Tuning a nanobody against a putative pterin-4-alpha-carbinolamine dehydratase

The target, a bacterial putative pterin-4-alpha-carbinolamine dehydratase: MDDLPSEGTPMDDLASKKCQPCQGGVPPLEGEALRRLHTQLGNGWRIVDGHHLEKEYVFPDFREALAFVNRVGELAEAEGHHPDVYLAWGRVRLQIWTHKIDGLTESDFILAAKADRCR

The starting nanobody, numbered sequentially rather than by an antibody scheme: EVQLVESGGGLVQTGDSLRLSCAASGSISISYTTAWFRQAPGKQRELVARVYPTGYTDYADFAKVRFTISRDTAKQTVYLQMSSLRPEDTAVYYCAVRRGTPVYWGQGTQVTVSS

This is the structural model for those sequences.
């Protein structure tokens, strides 16, 4: 008989994946693939101009914001995939895209999901 | 600062060909994502053609057969070759370059296609 649908399984978790180096011969993600990854990522991330992911995090003070930035920085080095980071008192904004193709890839969504876990 | 200068527009007849040029200067390279957009009176600005840093090209449906985007890195110039022009192609054509998150626009060049 029919098994229950597998929703939210660990195998669909973006944060459990590894960022892969971008192969330069492919176009950026768009359309349904982009919408699917955006839905899977969730958690308040925006797609801007179909070009980059963006999210702002709020903290009690500068020290907590800086600590978050440092954790994201270590993550980015480990993954070989890096965000643009804006840091201000009590606020961090991350912008993530794949520079080589100037647009979005799955690795951008993976990094975004992992960054959320640095909170 | 980024400067983008379009040229090559003008008045032509239905069926004619025309080549637009966009010269980039300052701190930009045409190896960034570069695109042509157009805006007809009373219409929204729409993509015509785009070339990504990898060389991959993307065209609006109306442009796929009749228009070709290309680049000349030695001249820091991007081109739009337009053939079989129609009155509905009448618009201001804009060059655009994305460097990082911002997009830079040229001043535009008018293309008018008469019946």

All structures here are modelled, so every effect on binding is a prediction, not a measurement.

Problem: Trial 1 makes Y56W+G100S in the starting binder, the initial parent. Its Tyr56 rests on target Pro27, while its Gly100 grazes target His51, Trp97 and Asp102. What is the predicted effect on binding?

Solution: Decline. The drop is large, and no reliable binding arrangement emerges. Both replacements add bulk, so either might crowd the interface.

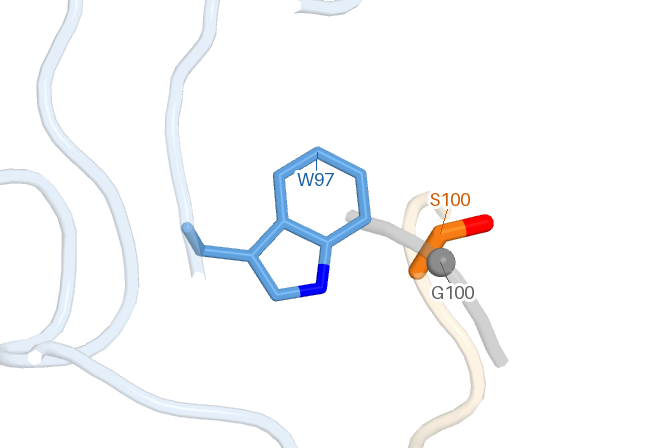
G100S near target Trp97, laid onto the parent's pose, with the old side chain gray, the new one orange and target residues blue. The close-ups each come from a single predicted structure, whose polar contacts are dashed; a bond that most other predictions lack is treated as absent in the text.

Problem: Binder Tyr52, in CDR2, lies against target Pro28. In trial 2, does Y52T compromise recognition?

Solution: Yes, predicted recognition suffers badly, and the binder's placement becomes uncertain. Threonine probably cannot replace the broad face that an aromatic ring offers a proline.

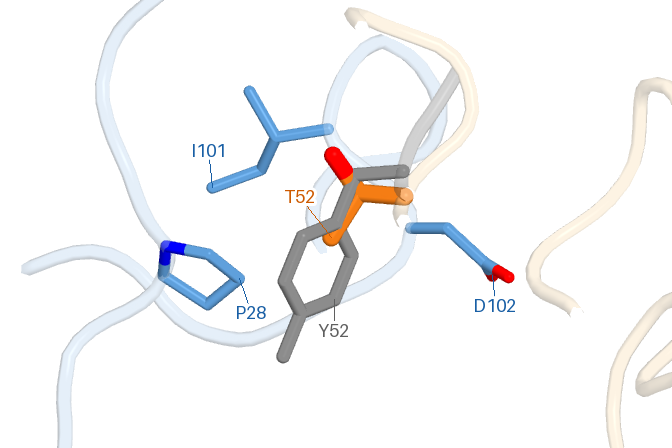
Y52T with target Pro28, Ile101 and Asp102.

Problem: Trial 3 makes Y52F+Y56F, changing the binder rings that meet target Pro28 and Pro27, respectively. Would this likely loosen the binder's hold?

Solution: Yes, greatly, and the model settles on no clear complex. Only two hydroxyls are removed, which suggests that at least one matters, although the parent's contacts do not show why.

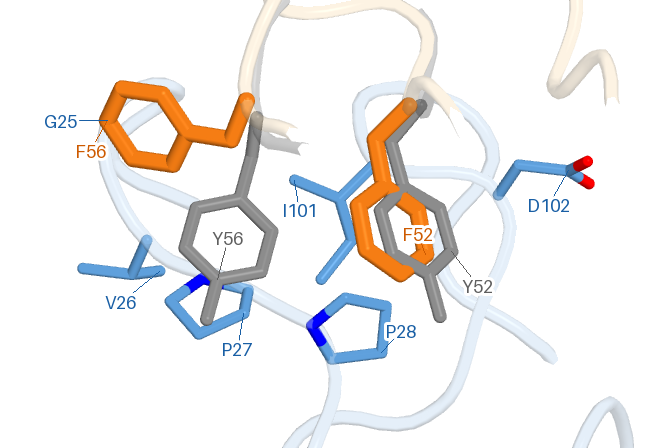
Y52F+Y56F laid onto the parent's pose, near target Pro27 and Pro28.

Problem: Binder Thr57, in CDR2, has no lasting contact with the target. Where does trial 4's T57I variant land relative to the parent?

Solution: Roughly on par in predicted binding. Isoleucine does not engage the target either, and the parent stays.

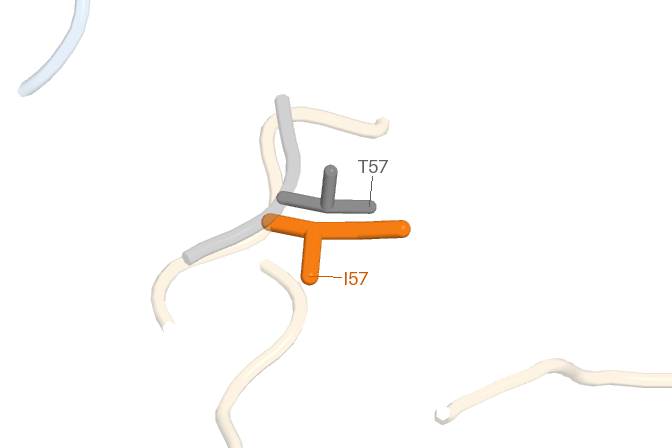
T57I, with no target residue close enough to draw.

Problem: Binder Asp58 sits near the like-charged target Glu30, and binder Thr101, in CDR3, touches target His52, Gln95 and Trp97. If we make D58Y+T101I in trial 5, do we lose affinity?

Solution: No, predicted affinity rises, and this variant becomes the parent. Binder Tyr58 leans on target Glu30, which also gains a salt bridge from binder Arg50 and a hydrogen bond from binder Tyr52. Binder Tyr56 adds target Pro28, while binder Ile101 keeps threonine's partners. Relief of charge repulsion and better nonpolar packing are both plausible, but their shares cannot be separated.

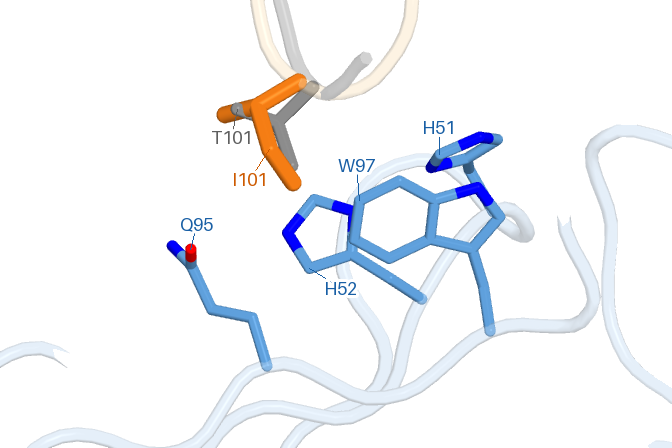
T101I with target His51, His52, Gln95 and Trp97.

Problem: Trial 6 makes R50L+V103S. Binder Arg50 pairs with target Glu30, and binder Val103 only brushes target Asp49. What verdict describes the predicted consequence?

Solution: Decline. It is steep and leaves no dependable model of the complex. Losing a positive charge beside an acidic patch is the likelier cause, though neither replacement is tested alone.

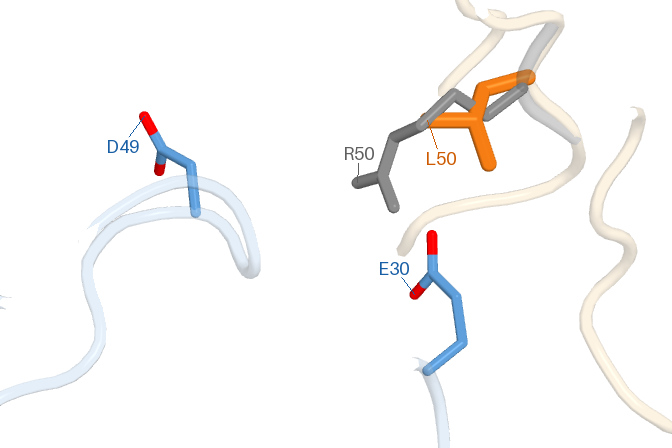
R50L laid onto the parent's pose, with target Glu30 and Asp49.

Problem: Binder Thr34, in CDR1, makes no consistent target contact. Does T34V, in trial 7, compromise recognition?

Solution: No, predicted recognition is essentially unaffected. Valine, similar in shape, also stays off the target. Binder Tyr56 picks up target Gly25 and Val26, including a hydrogen bond to the former's backbone, without evident benefit. The parent is kept.

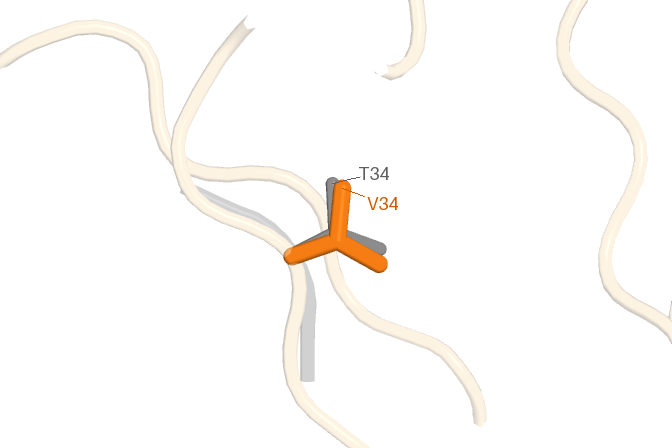
T34V, with no target residue within drawing range.

Problem: Trial 8 returns to T57I, now in the parent carrying D58Y+T101I, where binder Thr57 still has no regular partner. Would it likely weaken the hold?

Solution: Unlikely; the hold is predicted to tighten, and this becomes the parent. Binder Ile57 stays clear of the target, but binder Tyr52 now presses on target Glu30, and the backbone of binder Gly100 hydrogen-bonds to target His51. The effect may be indirect and, given trial 4, dependent on the surrounding sequence.

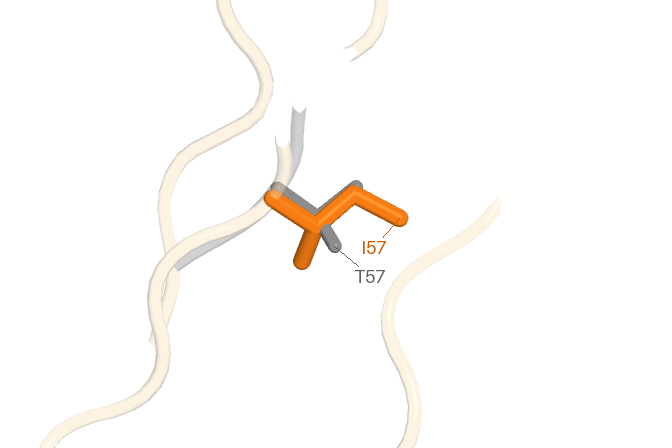
T57I in the later design, with no target residue near enough to show.

Problem: Binder Tyr52 now touches target Pro28, Glu30 and Asp102, and hydrogen-bonds to Glu30. Where does trial 9's Y52F variant land relative to the parent?

Solution: Far below it in predicted binding. Phenylalanine retains only target Pro28, and binder Gly100 loses its bond to target His51. This replacement isolates the hydroxyl, which appears to secure the ring against the target's acidic side chain.

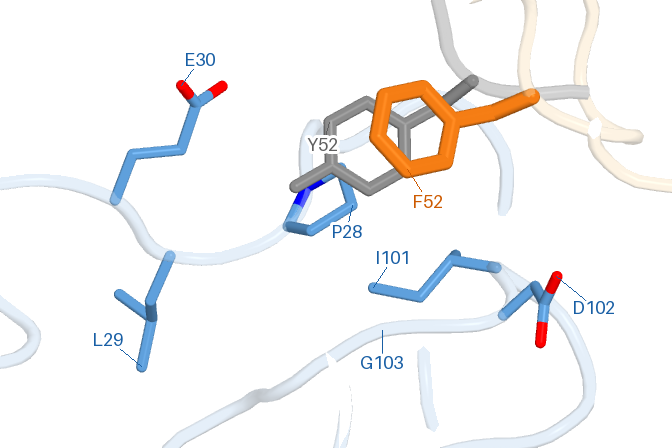
Y52F with target Pro28, Glu30 and Asp102.

Problem: Binder Thr54 contacts target Ile101. Binder Arg98, in CDR3, forms a salt bridge with target Asp49 and both touches and hydrogen-bonds to target His51. If trial 10 makes T54N+R98Y, do we lose affinity?

Solution: Yes, predicted affinity falls. Binder Asn54 merely skims target Gly24. Binder Tyr98 touches both of arginine's partners and bonds to the backbone of target Asp49, but lacks a charge. Binder Gly100 loses its bond to target His51, while binder Thr33 and Phe37 gain contacts with target Asp102 and Asp49, respectively. The missing salt bridge, the lost packing or both could explain the fall.

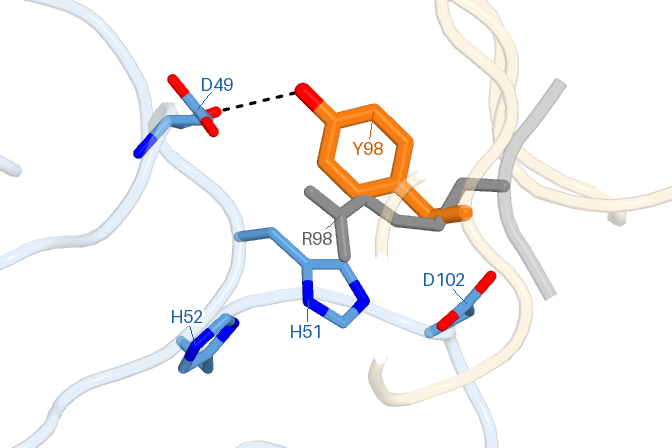
R98Y with target Asp49, His51, His52 and Asp102.

Problem: Trial 11 makes Y52W+I101L. Binder Tyr52 spans target Pro28, Glu30 and Asp102, and binder Ile101 sits on target His52 and Trp97. How is binding predicted to respond?

Solution: Decline. The loss is severe, with no convincing placement. Tryptophan lacks the hydroxyl and leucine branches differently, so either could spoil the fit.

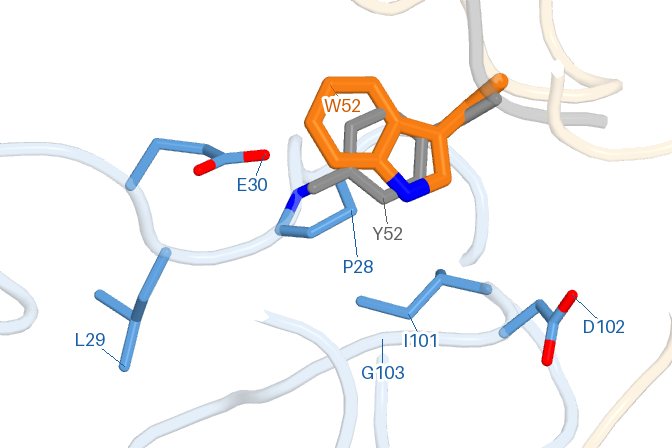
Y52W with target Pro28, Glu30 and Asp102.

Problem: Binder Tyr52 hydrogen-bonds to target Glu30, and the backbone of binder Gly100 to target His51. Does Y52K+G100Q, in trial 12, compromise recognition?

Solution: Yes, predicted recognition is heavily compromised, and the binding geometry is unresolved. Lysine offers a complementary charge but no ring, while glutamine may crowd a close backbone approach.

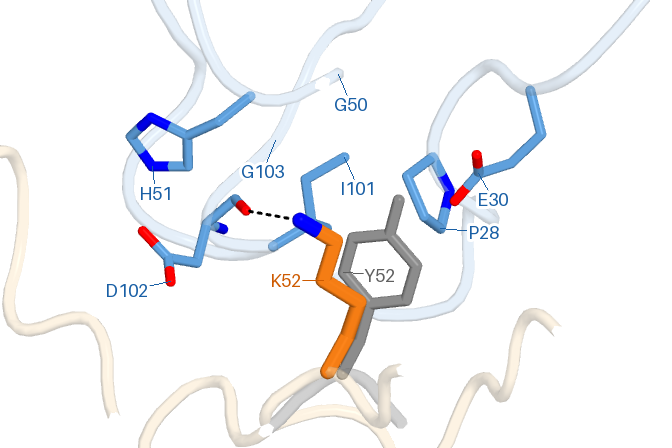
Y52K with target Pro28, Glu30 and Asp102.

Problem: Binder Tyr58 lies on target Glu30, and binder Arg98 engages target Asp49 and His51. Would trial 13's Y58D+R98S likely loosen the hold?

Solution: Yes, considerably, and no trustworthy complex is predicted. Restoring an acid and removing an arginine both make the binder more negative, which probably suits this acidic surface poorly.

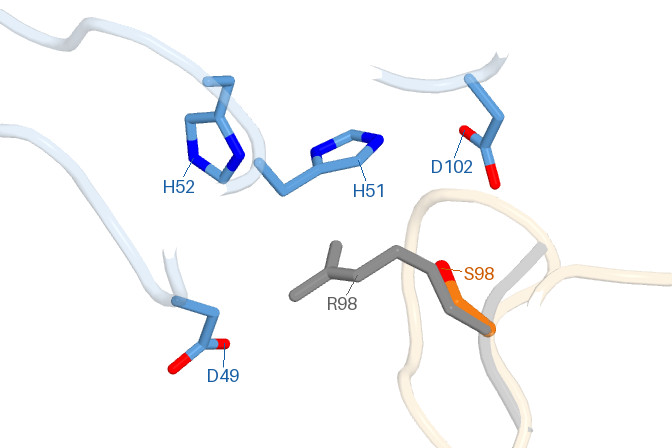
R98S laid onto the parent's pose, with target Asp49 and His51.

Problem: Binder Ile101 nestles against target His52 and Trp97. Where does the I101G variant of trial 14 land relative to the parent?

Solution: Below it in predicted binding. Glycine keeps no stable contact, and neighboring binder Gly100 loses its bond to target His51. The side chain likely both covers the aromatic patch and steadies CDR3.

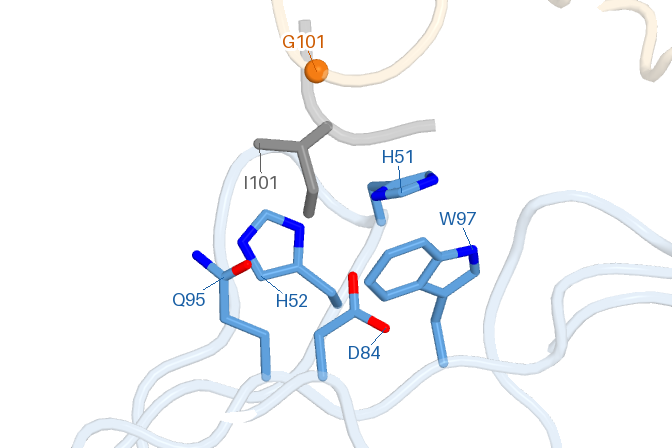
I101G with target His52, Gln95 and Trp97.

Problem: Binder Thr33, in CDR1, hydrogen-bonds to target Asp102, while binder Tyr52 contacts target Pro28, Glu30 and Asp102. If we make T33P+Y52G in trial 15, do we lose affinity?

Solution: Yes, predicted affinity falls sharply, leaving no credible binding mode. Proline cannot donate a hydrogen bond and glycine removes the ring, so both may contribute.

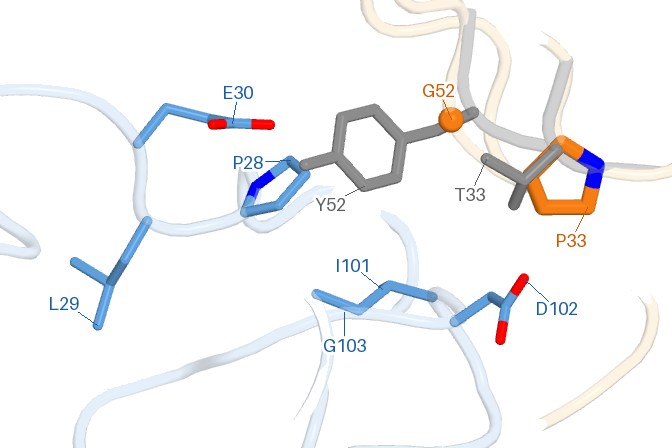
T33P+Y52G laid onto the parent's pose, with target Pro28, Glu30 and Asp102.

Problem: Trial 16 makes T33R, replacing the binder threonine that bonds to target Asp102. Which verdict describes the predicted effect?

Solution: Improvement. The gain is large, and this becomes the parent. Binder Arg33 hydrogen-bonds to the backbones of target Asp49, Gly50 and Asp102 and lies against target His51. Target Asp49 also gains a salt bridge from binder Arg50 and packing from binder Arg98, which gives up its hydrogen bond to target His51. Arginine's reach and multiple donors probably let it tie two target loops to the binder.

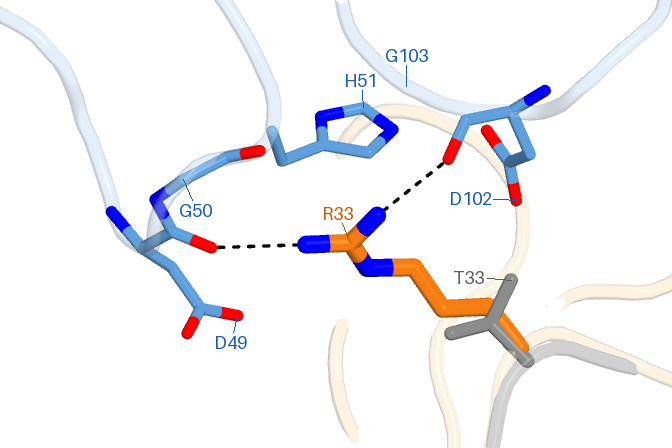
T33R with target Asp49, Gly50, His51 and Asp102.

Problem: In this parent, binder Tyr52 touches target Pro28 and Glu30 and hydrogen-bonds to the latter. Does Y52W, in trial 17, compromise recognition?

Solution: Yes, predicted recognition is much poorer. Tryptophan keeps both packing partners but bonds to the backbone of target Asp102 instead of Glu30. Binder Arg33 loses its own bond to that backbone, though it gains a salt bridge with target Asp49. The larger ring may disturb this network.

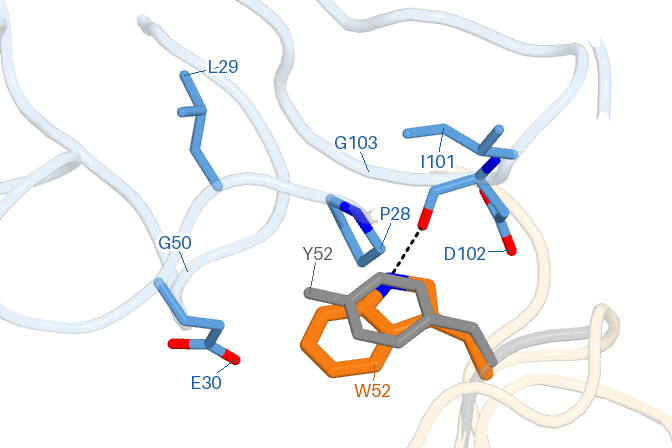
Y52W with target Pro28, Glu30, Gly50 and Asp102.

Problem: Trial 18 makes Y52R, replacing the same binder ring on target Pro28 and Glu30. Would the hold likely suffer?

Solution: Yes, it is predicted to weaken greatly. Arginine touches target Pro28, forms a salt bridge with target Glu30 and bonds to the backbone of target Asp102. These favorable-looking contacts do not explain the loss; perhaps a flexible chain cannot match tyrosine's fit.

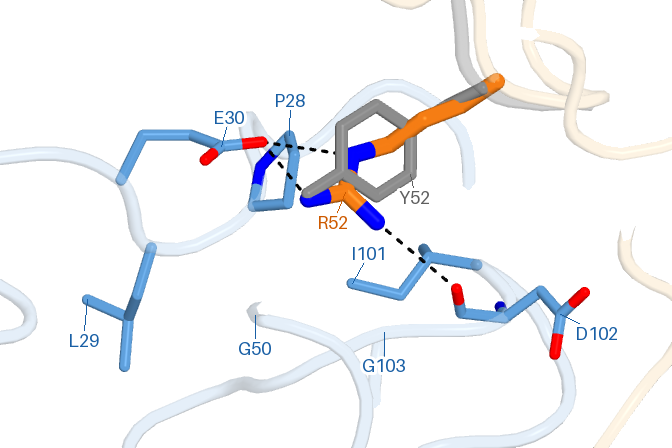
Y52R with target Pro28, Glu30, Gly50 and Asp102.

The best design comes from trial 16 and carries T33R+T57I+D58Y+T101I. It has a confidently modelled interface and is predicted to bind far better than the start.

Its sequence: EVQLVESGGGLVQTGDSLRLSCAASGSISISYRTAWFRQAPGKQRELVARVYPTGYIYYADFAKVRFTISRDTAKQTVYLQMSSLRPEDTAVYYCAVRRGIPVYWGQGTQVTVSS

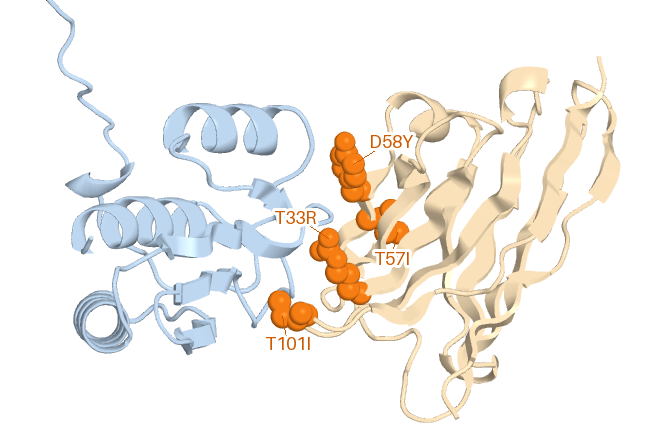
The final complex, with the target pale blue, the binder pale orange and side chains that differ from the start as orange spheres.

Against this target, the predictions favor binder arginines at 33, 50 and 98: the first bonds to loop backbones, the second pairs with target Glu30 and Asp49, and the third with target Asp49. They favor tyrosine at binder position 52, with its ring on target Pro28 and its hydroxyl bonded to target Glu30. Every alternative tried there fares far worse, alone or in combination.

Binder Tyr56 covers target Pro27 and Pro28, binder Tyr58 meets target Glu30 and Gly31, and binder Pro53 and Thr54 rest on target Asp102 and Ile101, respectively. In the binder's CDR3, Gly100 brings its backbone to target His51 and Asp102, and Ile101 supplies nonpolar bulk against target His52, Gln95 and Trp97. Binder Ile57 may help indirectly.

The predictions argue against replacing binder Tyr52 or stripping the side chain from binder position 101. Less firmly, since the evidence comes from paired replacements, they disfavor an acid near target Glu30, the loss of the arginines and added bulk at binder position 100.